A methionine near the end of a helix lies among hydrophobic and acidic neighbours on the target, an Hpt domain-containing protein from Treponema sp. This surface is the modelled site for a ranked series of variants of a 118-residue nanobody. All structures and binding effects are model predictions, and experiments might show otherwise.

Target sequence: MSYYKKAEWIRPSFNSKFTGNENMETFNRTLALEMVGDEAELLQELERSFVYDKIFDIKTLENLEATDKLEAAAYVHSFKGAARQIAAEKAAFSGQKLEDVLRGKAQGDLKELNSEFSSMLSEAIEIIRKDIE

Starting nanobody: EVQLVESGGGLVQPGGSLTLSCAASGFTFGDYFMAWYRQAPGKKRELVAAITGDGLPIYMDSVKGRFTISRDNAKNSVYLQMNSLRAEDTAVYYCARLPSGGYYSTWWGQGTLVTVSS

This is the structural model for those sequences.
Amino acid sequence: MSYYKKAEWIRPSFNSKFTGNENMETFNRTLALEMVGDEAELLQELERSFVYDKIFDIKTLENLEATDKLEAAAYVHSFKGAARQIAAEKAAFSGQKLEDVLRGKAQGDLKELNSEFSSMLSEAIEIIRKDIE
Amino acid sequence: EVQLVESGGGLVQPGGSLTLSCAASGFTFGDYFMAWYRQAPGKKRELVAAITGDGLPIYMDSVKGRFTISRDNAKNSVYLQMNSLRAEDTAVYYCARLPSGGYYSTWWGQGTLVTVSS
Repeated sequence: MSYYKKAEWIRPSFNSKFTGNENMETFNRTLALEMVGDEAELLQELERSFVYDKIFDIKTLENLEATDKLEAAAYVHSFKGAARQIAAEKAAFSGQKLEDVLRGKAQGDLKELNSEFSSMLSEAIEIIRKDIE
Repeated sequence: EVQLVESGGGLVQPGGSLTLSCAASGFTFGDYFMAWYRQAPGKKRELVAAITGDGLPIYMDSVKGRFTISRDNAKNSVYLQMNSLRAEDTAVYYCARLPSGGYYSTWWGQGTLVTVSS
């Protein structure tokens, strides 16, 4: 049951200056701003791209899983990458778990993992949309 | 030692095109967001475009539709294709490595001059 509770999120050194608190966040804005060199306008454009330009569709993912798991993995990889680049840490972690299963590197329930990833992305989008507004 | 070396600057007429290149060395190139900044005489350095490690381009409004940023991680290079150039694009253009992986200092190249003039 706790398969993904045991998976170590391999944390990039994005946030080495915040040692002592390693909790994943839905949207780590402080880290996201650091990653873009404190350029608030660049962060805003990255936020807009994440919210408006890249639309996750769970039915598309499910269809790919039924026909070609490597294509499904590539689909997940794209959204996981977008989440990582904006420090949507929970979504990135959930996406990594799902991708690992689709690539045969781990075992897990695809229906549960698909739902979790979709939910984590939606939560990140909601918070980030409010940061844009 | 980290190095960013820009090239491709020059004199071009309004409406013309140029391609800037930036050769990077001394770090794991694919781990970093890269950017182009520019500085016109008497003005502050400003962001022009950025590209994530995975290749997602981001443009400031002043250059959208005219400039294209790209990267080739196999060649450790980042490029700026500049089309429909205008006099206000005249500046020294800098390649920059944005802070990823725990260091938050931007690393700057030496710059390459672009002059847009009749």

Numbering is sequential along each chain and follows no antibody scheme. At the start, binder F33 in CDR1 rests against that methionine, target M35, and against V36 and Q85. Binder L47, A50 and I58 gather around target L42, while binder Y37 hydrogen-bonds to target E39. In CDR3, L98 and P99 meet target V36 and G37. Each mutant is compared with the parent, the best design up to that point.

Here G101F, in CDR3, is examined, and predicted binding is diminished by it. The glycine has no stable contact with the target. The phenylalanine mutant cannot be placed with confidence, so contacts do not explain the loss, and the starting design remains the parent.

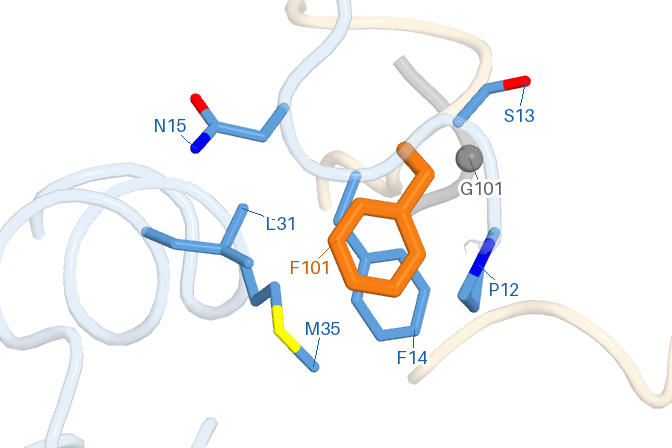
G101F is laid onto the parent's pose near target F14, L31 and M35, with the old side chain gray, the new one orange and target residues blue. These views use one predicted model apiece and draw its polar contacts as dashes; the text counts only contacts that most of the models share.

The S100G/G101F/Y104G mutant is compared with the parent, and its predicted binding is judged better. Binder S100 only grazes target M35, whereas G100, in a shifted pose, forms a backbone-to-backbone hydrogen bond with it. F101 now lies against target M35 and R84, and position 104 has no lasting contact before or after. Since G101F alone is unfavorable, the new glycines may let the loop accommodate the ring. All three mutations are carried forward.

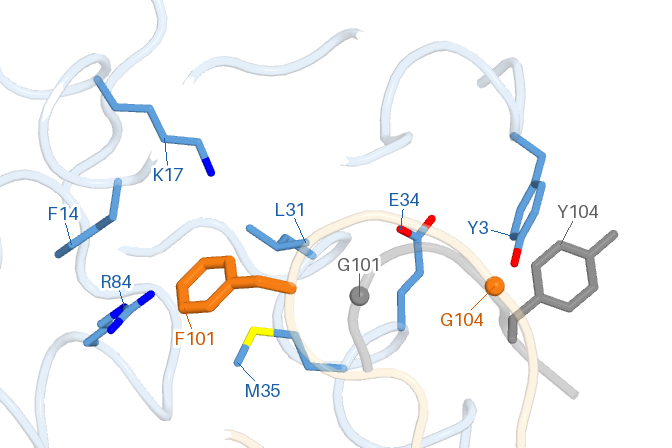
G101F and Y104G are shown with target L31, E34, M35 and R84.

If we introduce G100F/G102E, the model gives looser binding. The pose moves, and binder position 100 exchanges its hydrogen bond to target M35 for packing against Q85, while E102 finds no regular partner. The ring may be poor compensation for the backbone bond, although the added charge could also contribute. The parent is kept.

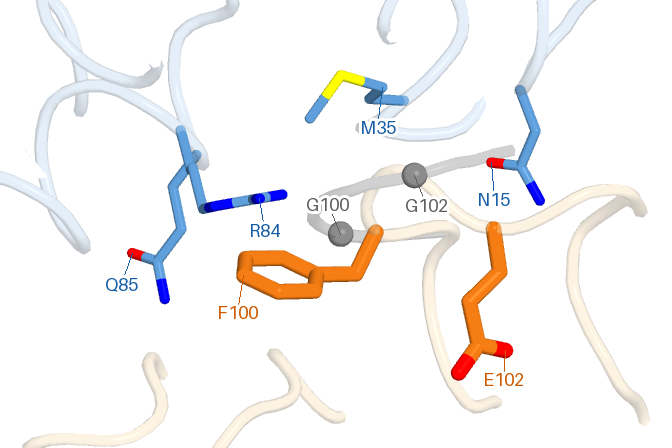
G100F/G102E is shown near target M35, R84 and Q85, with the parent laid onto the new pose.

Relative to the parent, F101G/G102R/S105E leaves the predicted association about the same. Binder position 101 gives up its packing against target M35 and R84, only brushing L31 and M35, and the G100 hydrogen bond disappears. R102 skims target N28, L31 and E34, and E105 makes no stable contact. The contacts do not explain why these losses are tolerated, and the mutant is not adopted.

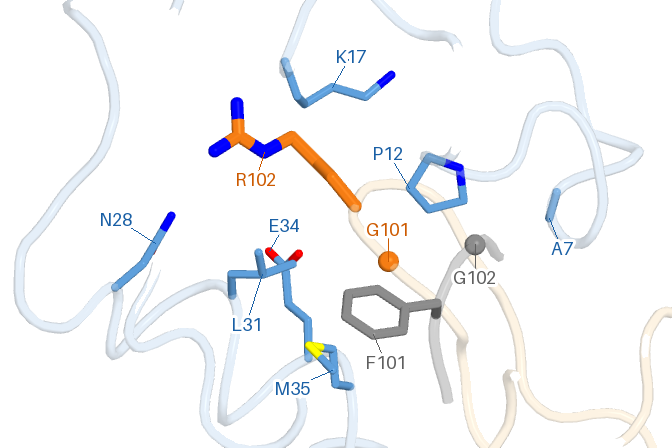
F101G and G102R are shown with target N28, L31, E34 and M35.

The binder carrying A50T/I58A/G100Y is predicted to underperform the parent by a wide margin. In the parent, CDR2 residues A50 and I58 share target L42, I58 also covers E45 and L46, and G100 bonds to the M35 backbone. The mutant has no reliable pose. Crowding at 50, lost hydrophobic surface at 58 and a more restricted backbone at 100 are all plausible causes, and none of the mutations is kept.

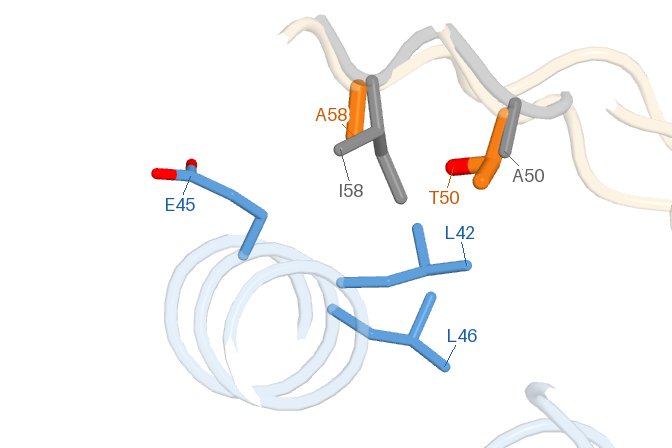
I58A and A50T are laid onto the parent's pose beside target L42, E45 and L46.

Following T52N/L98I, the modelled complex shows severely impaired binding. The parent's T52, in CDR2, lightly touches target L46 and Q85, and its L98 sits against V36. Isoleucine branches closer to the backbone than leucine, and asparagine is more polar than threonine, so either might disturb the fit. Without a dependable pose the cause stays open, and the parent stands.

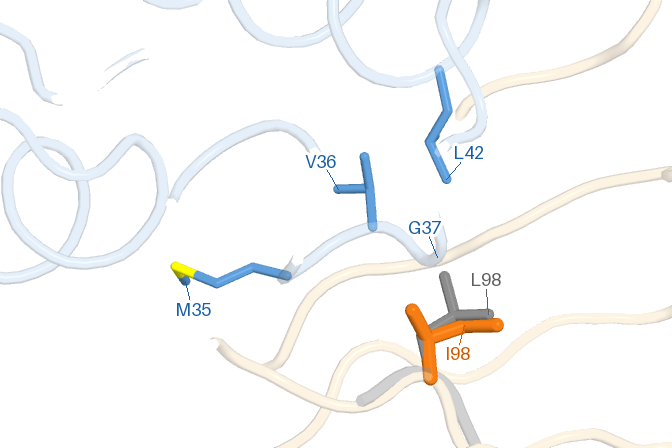
L98I is laid onto the parent's pose near target M35, V36, G37 and L42.

Here P99R/G100P is examined, and predicted binding is greatly diminished. Binder P99 rests on target G37, whereas R99 only just reaches E34 and M35 in an altered pose. P100 has no steady contact. Proline lacks an amide hydrogen and restricts the backbone, so it probably suits the pairing with target M35 poorly, though its effect is not isolated. Both mutations are dropped.

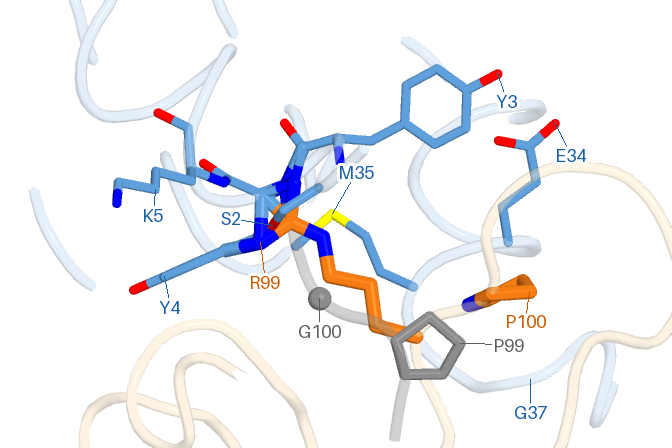
P99R/G100P is shown with target E34, M35 and G37.

The I58N mutant is set against the parent, and its computed binding is judged far worse. Isoleucine spans target L42, E45 and L46 along one helix, but asparagine retains only L46. As the pose shifts, framework residue L47 leaves target E39, and binder D61 approaches the like-charged target E45. This single mutation suggests that the leucine patch needs a hydrophobic cover, which a polar amide cannot supply. I58 is retained.

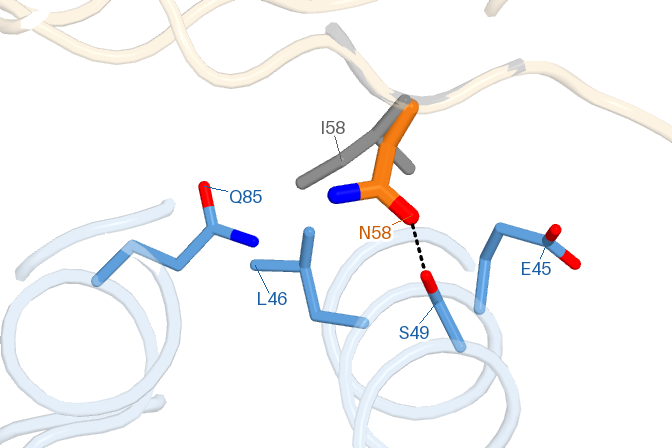
I58N is shown near target E45, L46 and S49, with the parent laid onto the new pose.

If we introduce F33M/A50V, we see looser binding in the prediction. Binder M33 keeps the ring's contacts with target L46 and Q85 but loses V36, while V50 still meets L42. The pose changes, separating binder L98 from target V36 and breaking the G100 hydrogen bond. A flexible chain at 33 or extra bulk at 50 may unseat CDR3, and neither is carried forward.

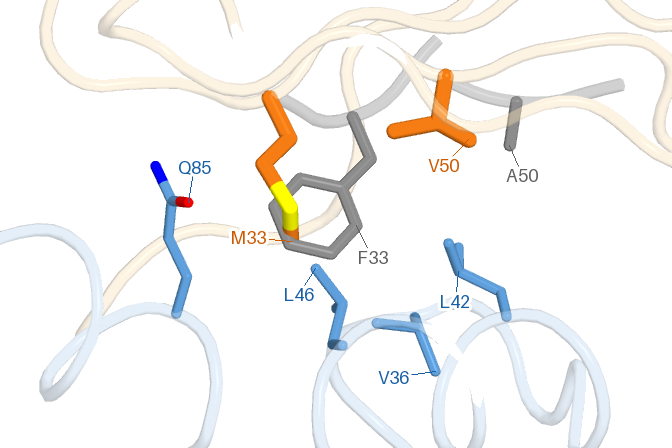
F33M/A50V is shown with target V36, L42, L46 and Q85.

Relative to the parent, G104P sharply weakens the predicted association. Binder G104 has no persistent target contact, and the mutant yields no trustworthy pose. Contacts therefore offer no explanation, although proline may forbid a backbone shape that CDR3 needs. The glycine stays.

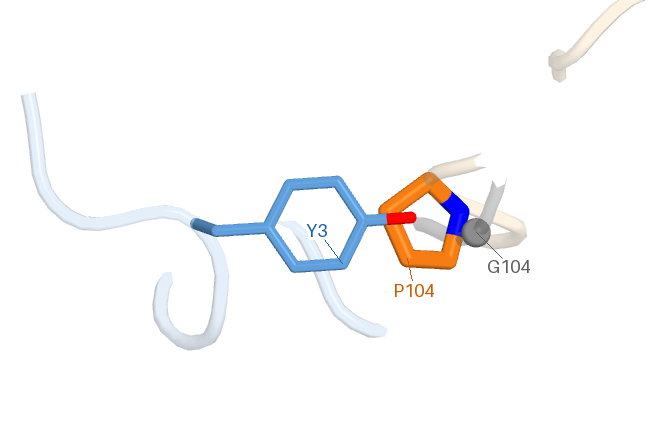
G104P is laid onto the parent's pose near target Y3.

The binder carrying D54Q/G102K/Y103L roughly matches the parent in predicted binding. In CDR2, a marginal contact between D54 and target Q85 gives way to packing of Q54 against G81. With the pose shifted, binder position 103 moves from target K6 to L31 and E34, while K102 has no settled partner. The exchanged contacts appear to be of similar worth, and the parent is unchanged.

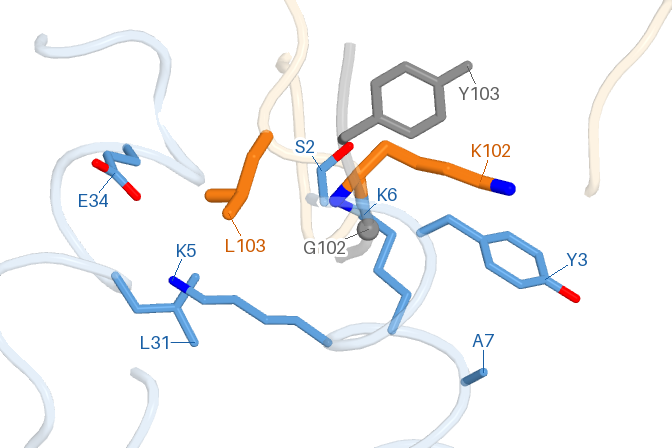
Y103L and G102K are shown with target K6, L31 and E34.

Following F101P/Y103G, the modelled complex shows improved binding. Binder P101 contacts target M35 and R84 as the phenylalanine does, so an aromatic ring seems unnecessary there. The pose shifts, G103 gives up the tyrosine's contact with target K6, and binder P99 leaves G37. These losses do not account for the gain, which may come from a less bulky loop that settles more easily. This mutant becomes the parent.

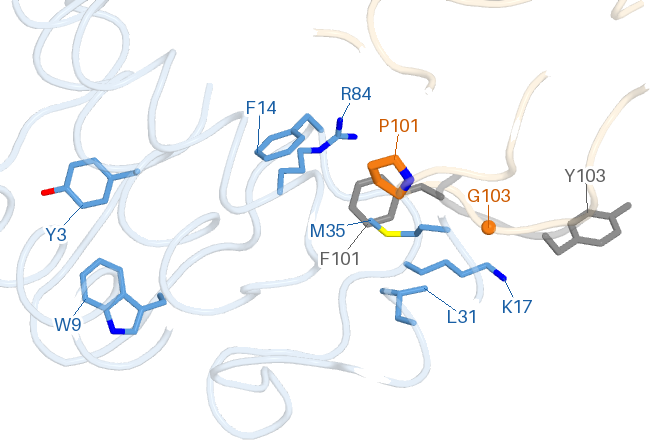
F101P/Y103G is shown with target L31, M35 and R84.

Here F33L/G100F/P101L is examined, and it diminishes predicted binding. In a changed pose, binder L33 keeps target Q85 but trades V36 and L46 for L42. F100 loses the backbone hydrogen bond and only grazes target M35 and R84, while L101 holds M35 without R84. Binder P99 regains target G37, apparently too little to offset the rest. The parent is retained.

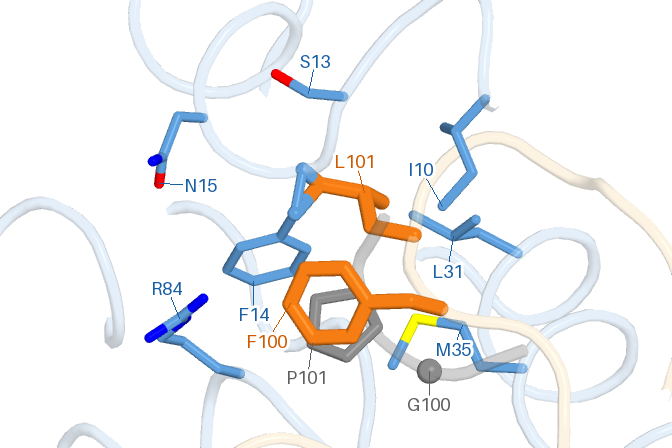
P101L and G100F are shown near target L31, M35 and R84, with the parent laid onto the new pose.

The G100L/G102L mutant is compared with the parent, and its predicted binding is judged far worse. Target M35 loses both its hydrogen bond to binder position 100 and its packing with P99, receiving only a glancing contact from L100. Binder T52 gains packing against target Q85, but L102 finds no stable partner. The leucines seem to add bulk with little surface to bury it against, and both are discarded.

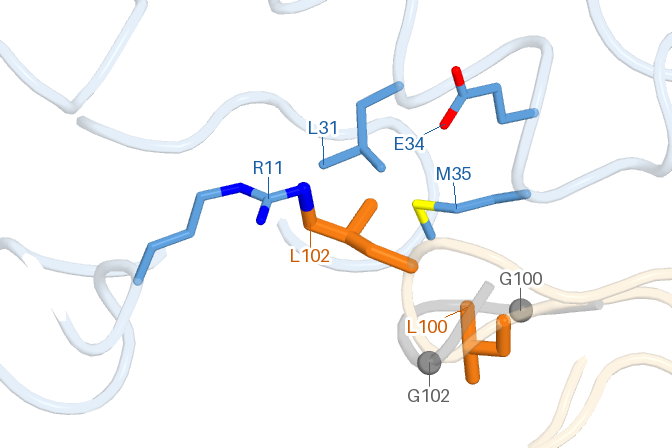
G100L/G102L is shown near target L31, E34 and M35, with the parent laid onto the new pose.

If we introduce P99N, the expected result is looser binding. The proline lies against target M35, whereas the asparagine meets E34 as the pose moves. Proline's nonpolar ring probably suits the methionine better, and its rigidity may help position the neighbouring G100. P99 is kept.

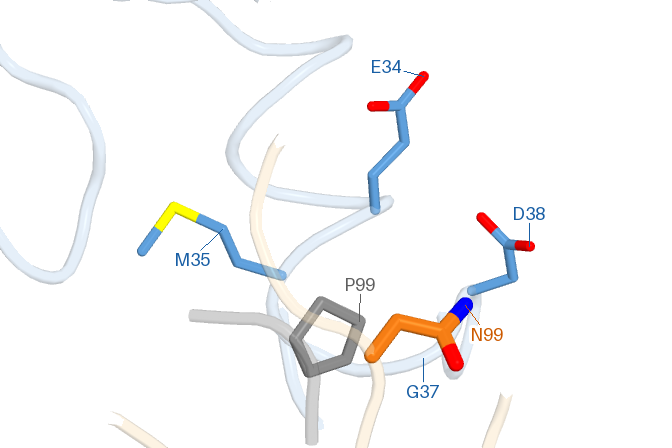
P99N is shown with target E34, M35, G37 and D38.

Relative to the parent, P101G strengthens the predicted association. Glycine gives up the proline's packing against target M35 and R84, making only faint contact with A7, E8, W9 and M35. The gains lie elsewhere: binder D54 forms a salt bridge with target R84, T52 settles against Q85, and P99 recovers G37. Removing the ring may leave the arginine free to pair with the aspartate. The mutation is carried forward.

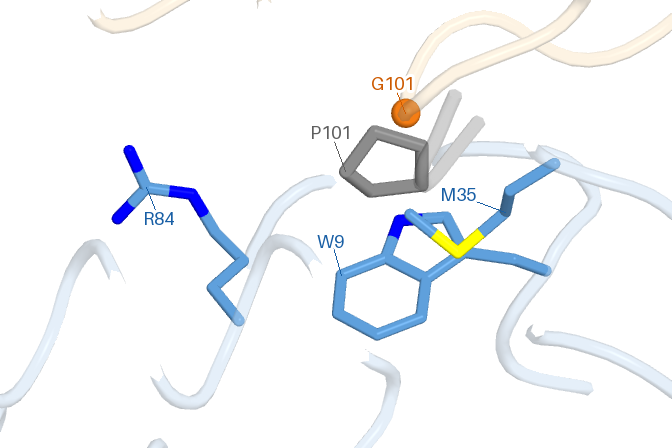
P101G is shown with target W9, M35 and R84.

The binder carrying F33I/G101M is predicted to underperform the parent. F33 packs against target M35, V36 and Q85, whereas the smaller I33 scarcely reaches V36 and L46. M101 engages target M35 and R84, but binder D54 loses both its salt bridge and its contact with Q85. These losses appear to outweigh the new packing and the relief of repulsion between binder D61 and target E45. Neither mutation is adopted.

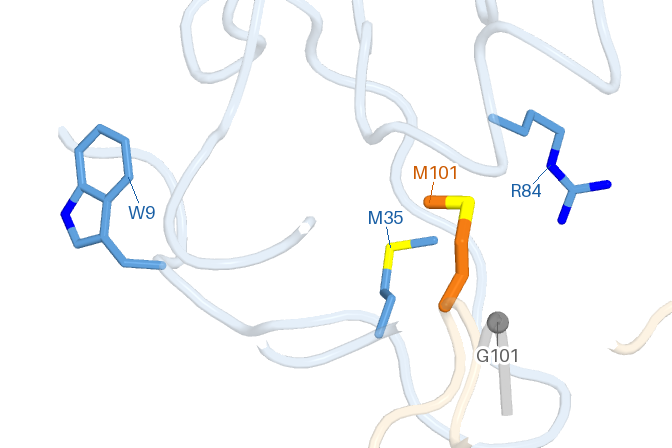
G101M is shown with target W9, M35 and R84.

The best design overall is the parent obtained with P101G. It differs from the start by S100G/Y103G/Y104G, since position 101 has returned to glycine. Its predicted binding is far better than that of the start, and its interface is modelled with confidence.

Final sequence: EVQLVESGGGLVQPGGSLTLSCAASGFTFGDYFMAWYRQAPGKKRELVAAITGDGLPIYMDSVKGRFTISRDNAKNSVYLQMNSLRAEDTAVYYCARLPGGGGGSTWWGQGTLVTVSS

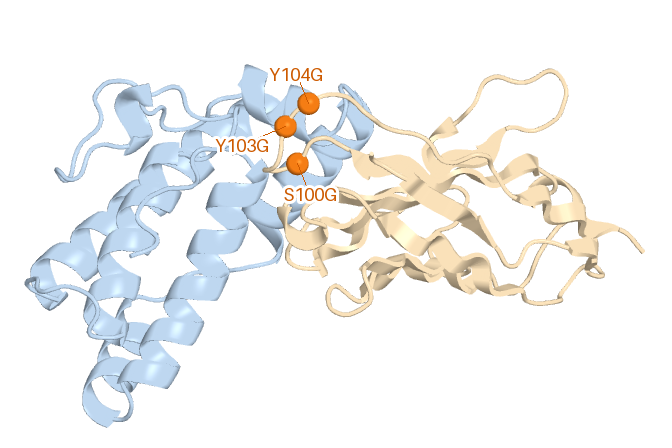
The final complex is shown with the target pale blue, the binder pale orange and the positions that differ from the start as orange spheres.

Against this target, the predictions favor a hydrophobic cover over M35, V36, L42 and L46. The clearest preferences, each isolated by a single mutation, are for nonpolar I58 on the target's leucines and P99 beside M35, both over asparagine. An aromatic ring at binder position 33, a small side chain at 50, threonine at 52 and leucine at 98 also appear favorable, although these are changed only in combination. Around this core, binder D54 pairs with target R84, and the unvaried framework residues Y37, L47 and M60 contact the stretch from E39 to L42.

In CDR3, the predictions favor glycines from 100 to 104, with G100 bonding to the backbone of target M35. Larger residues at 101 to 103 are tolerated in some settings, but glycine outperforms proline at 101 and coincides with the salt bridge. The changes to avoid are a polar residue at 58 or 99, proline at 104, and a bulky residue or proline at 100, where every mutant that replaces the glycine is predicted to bind more weakly.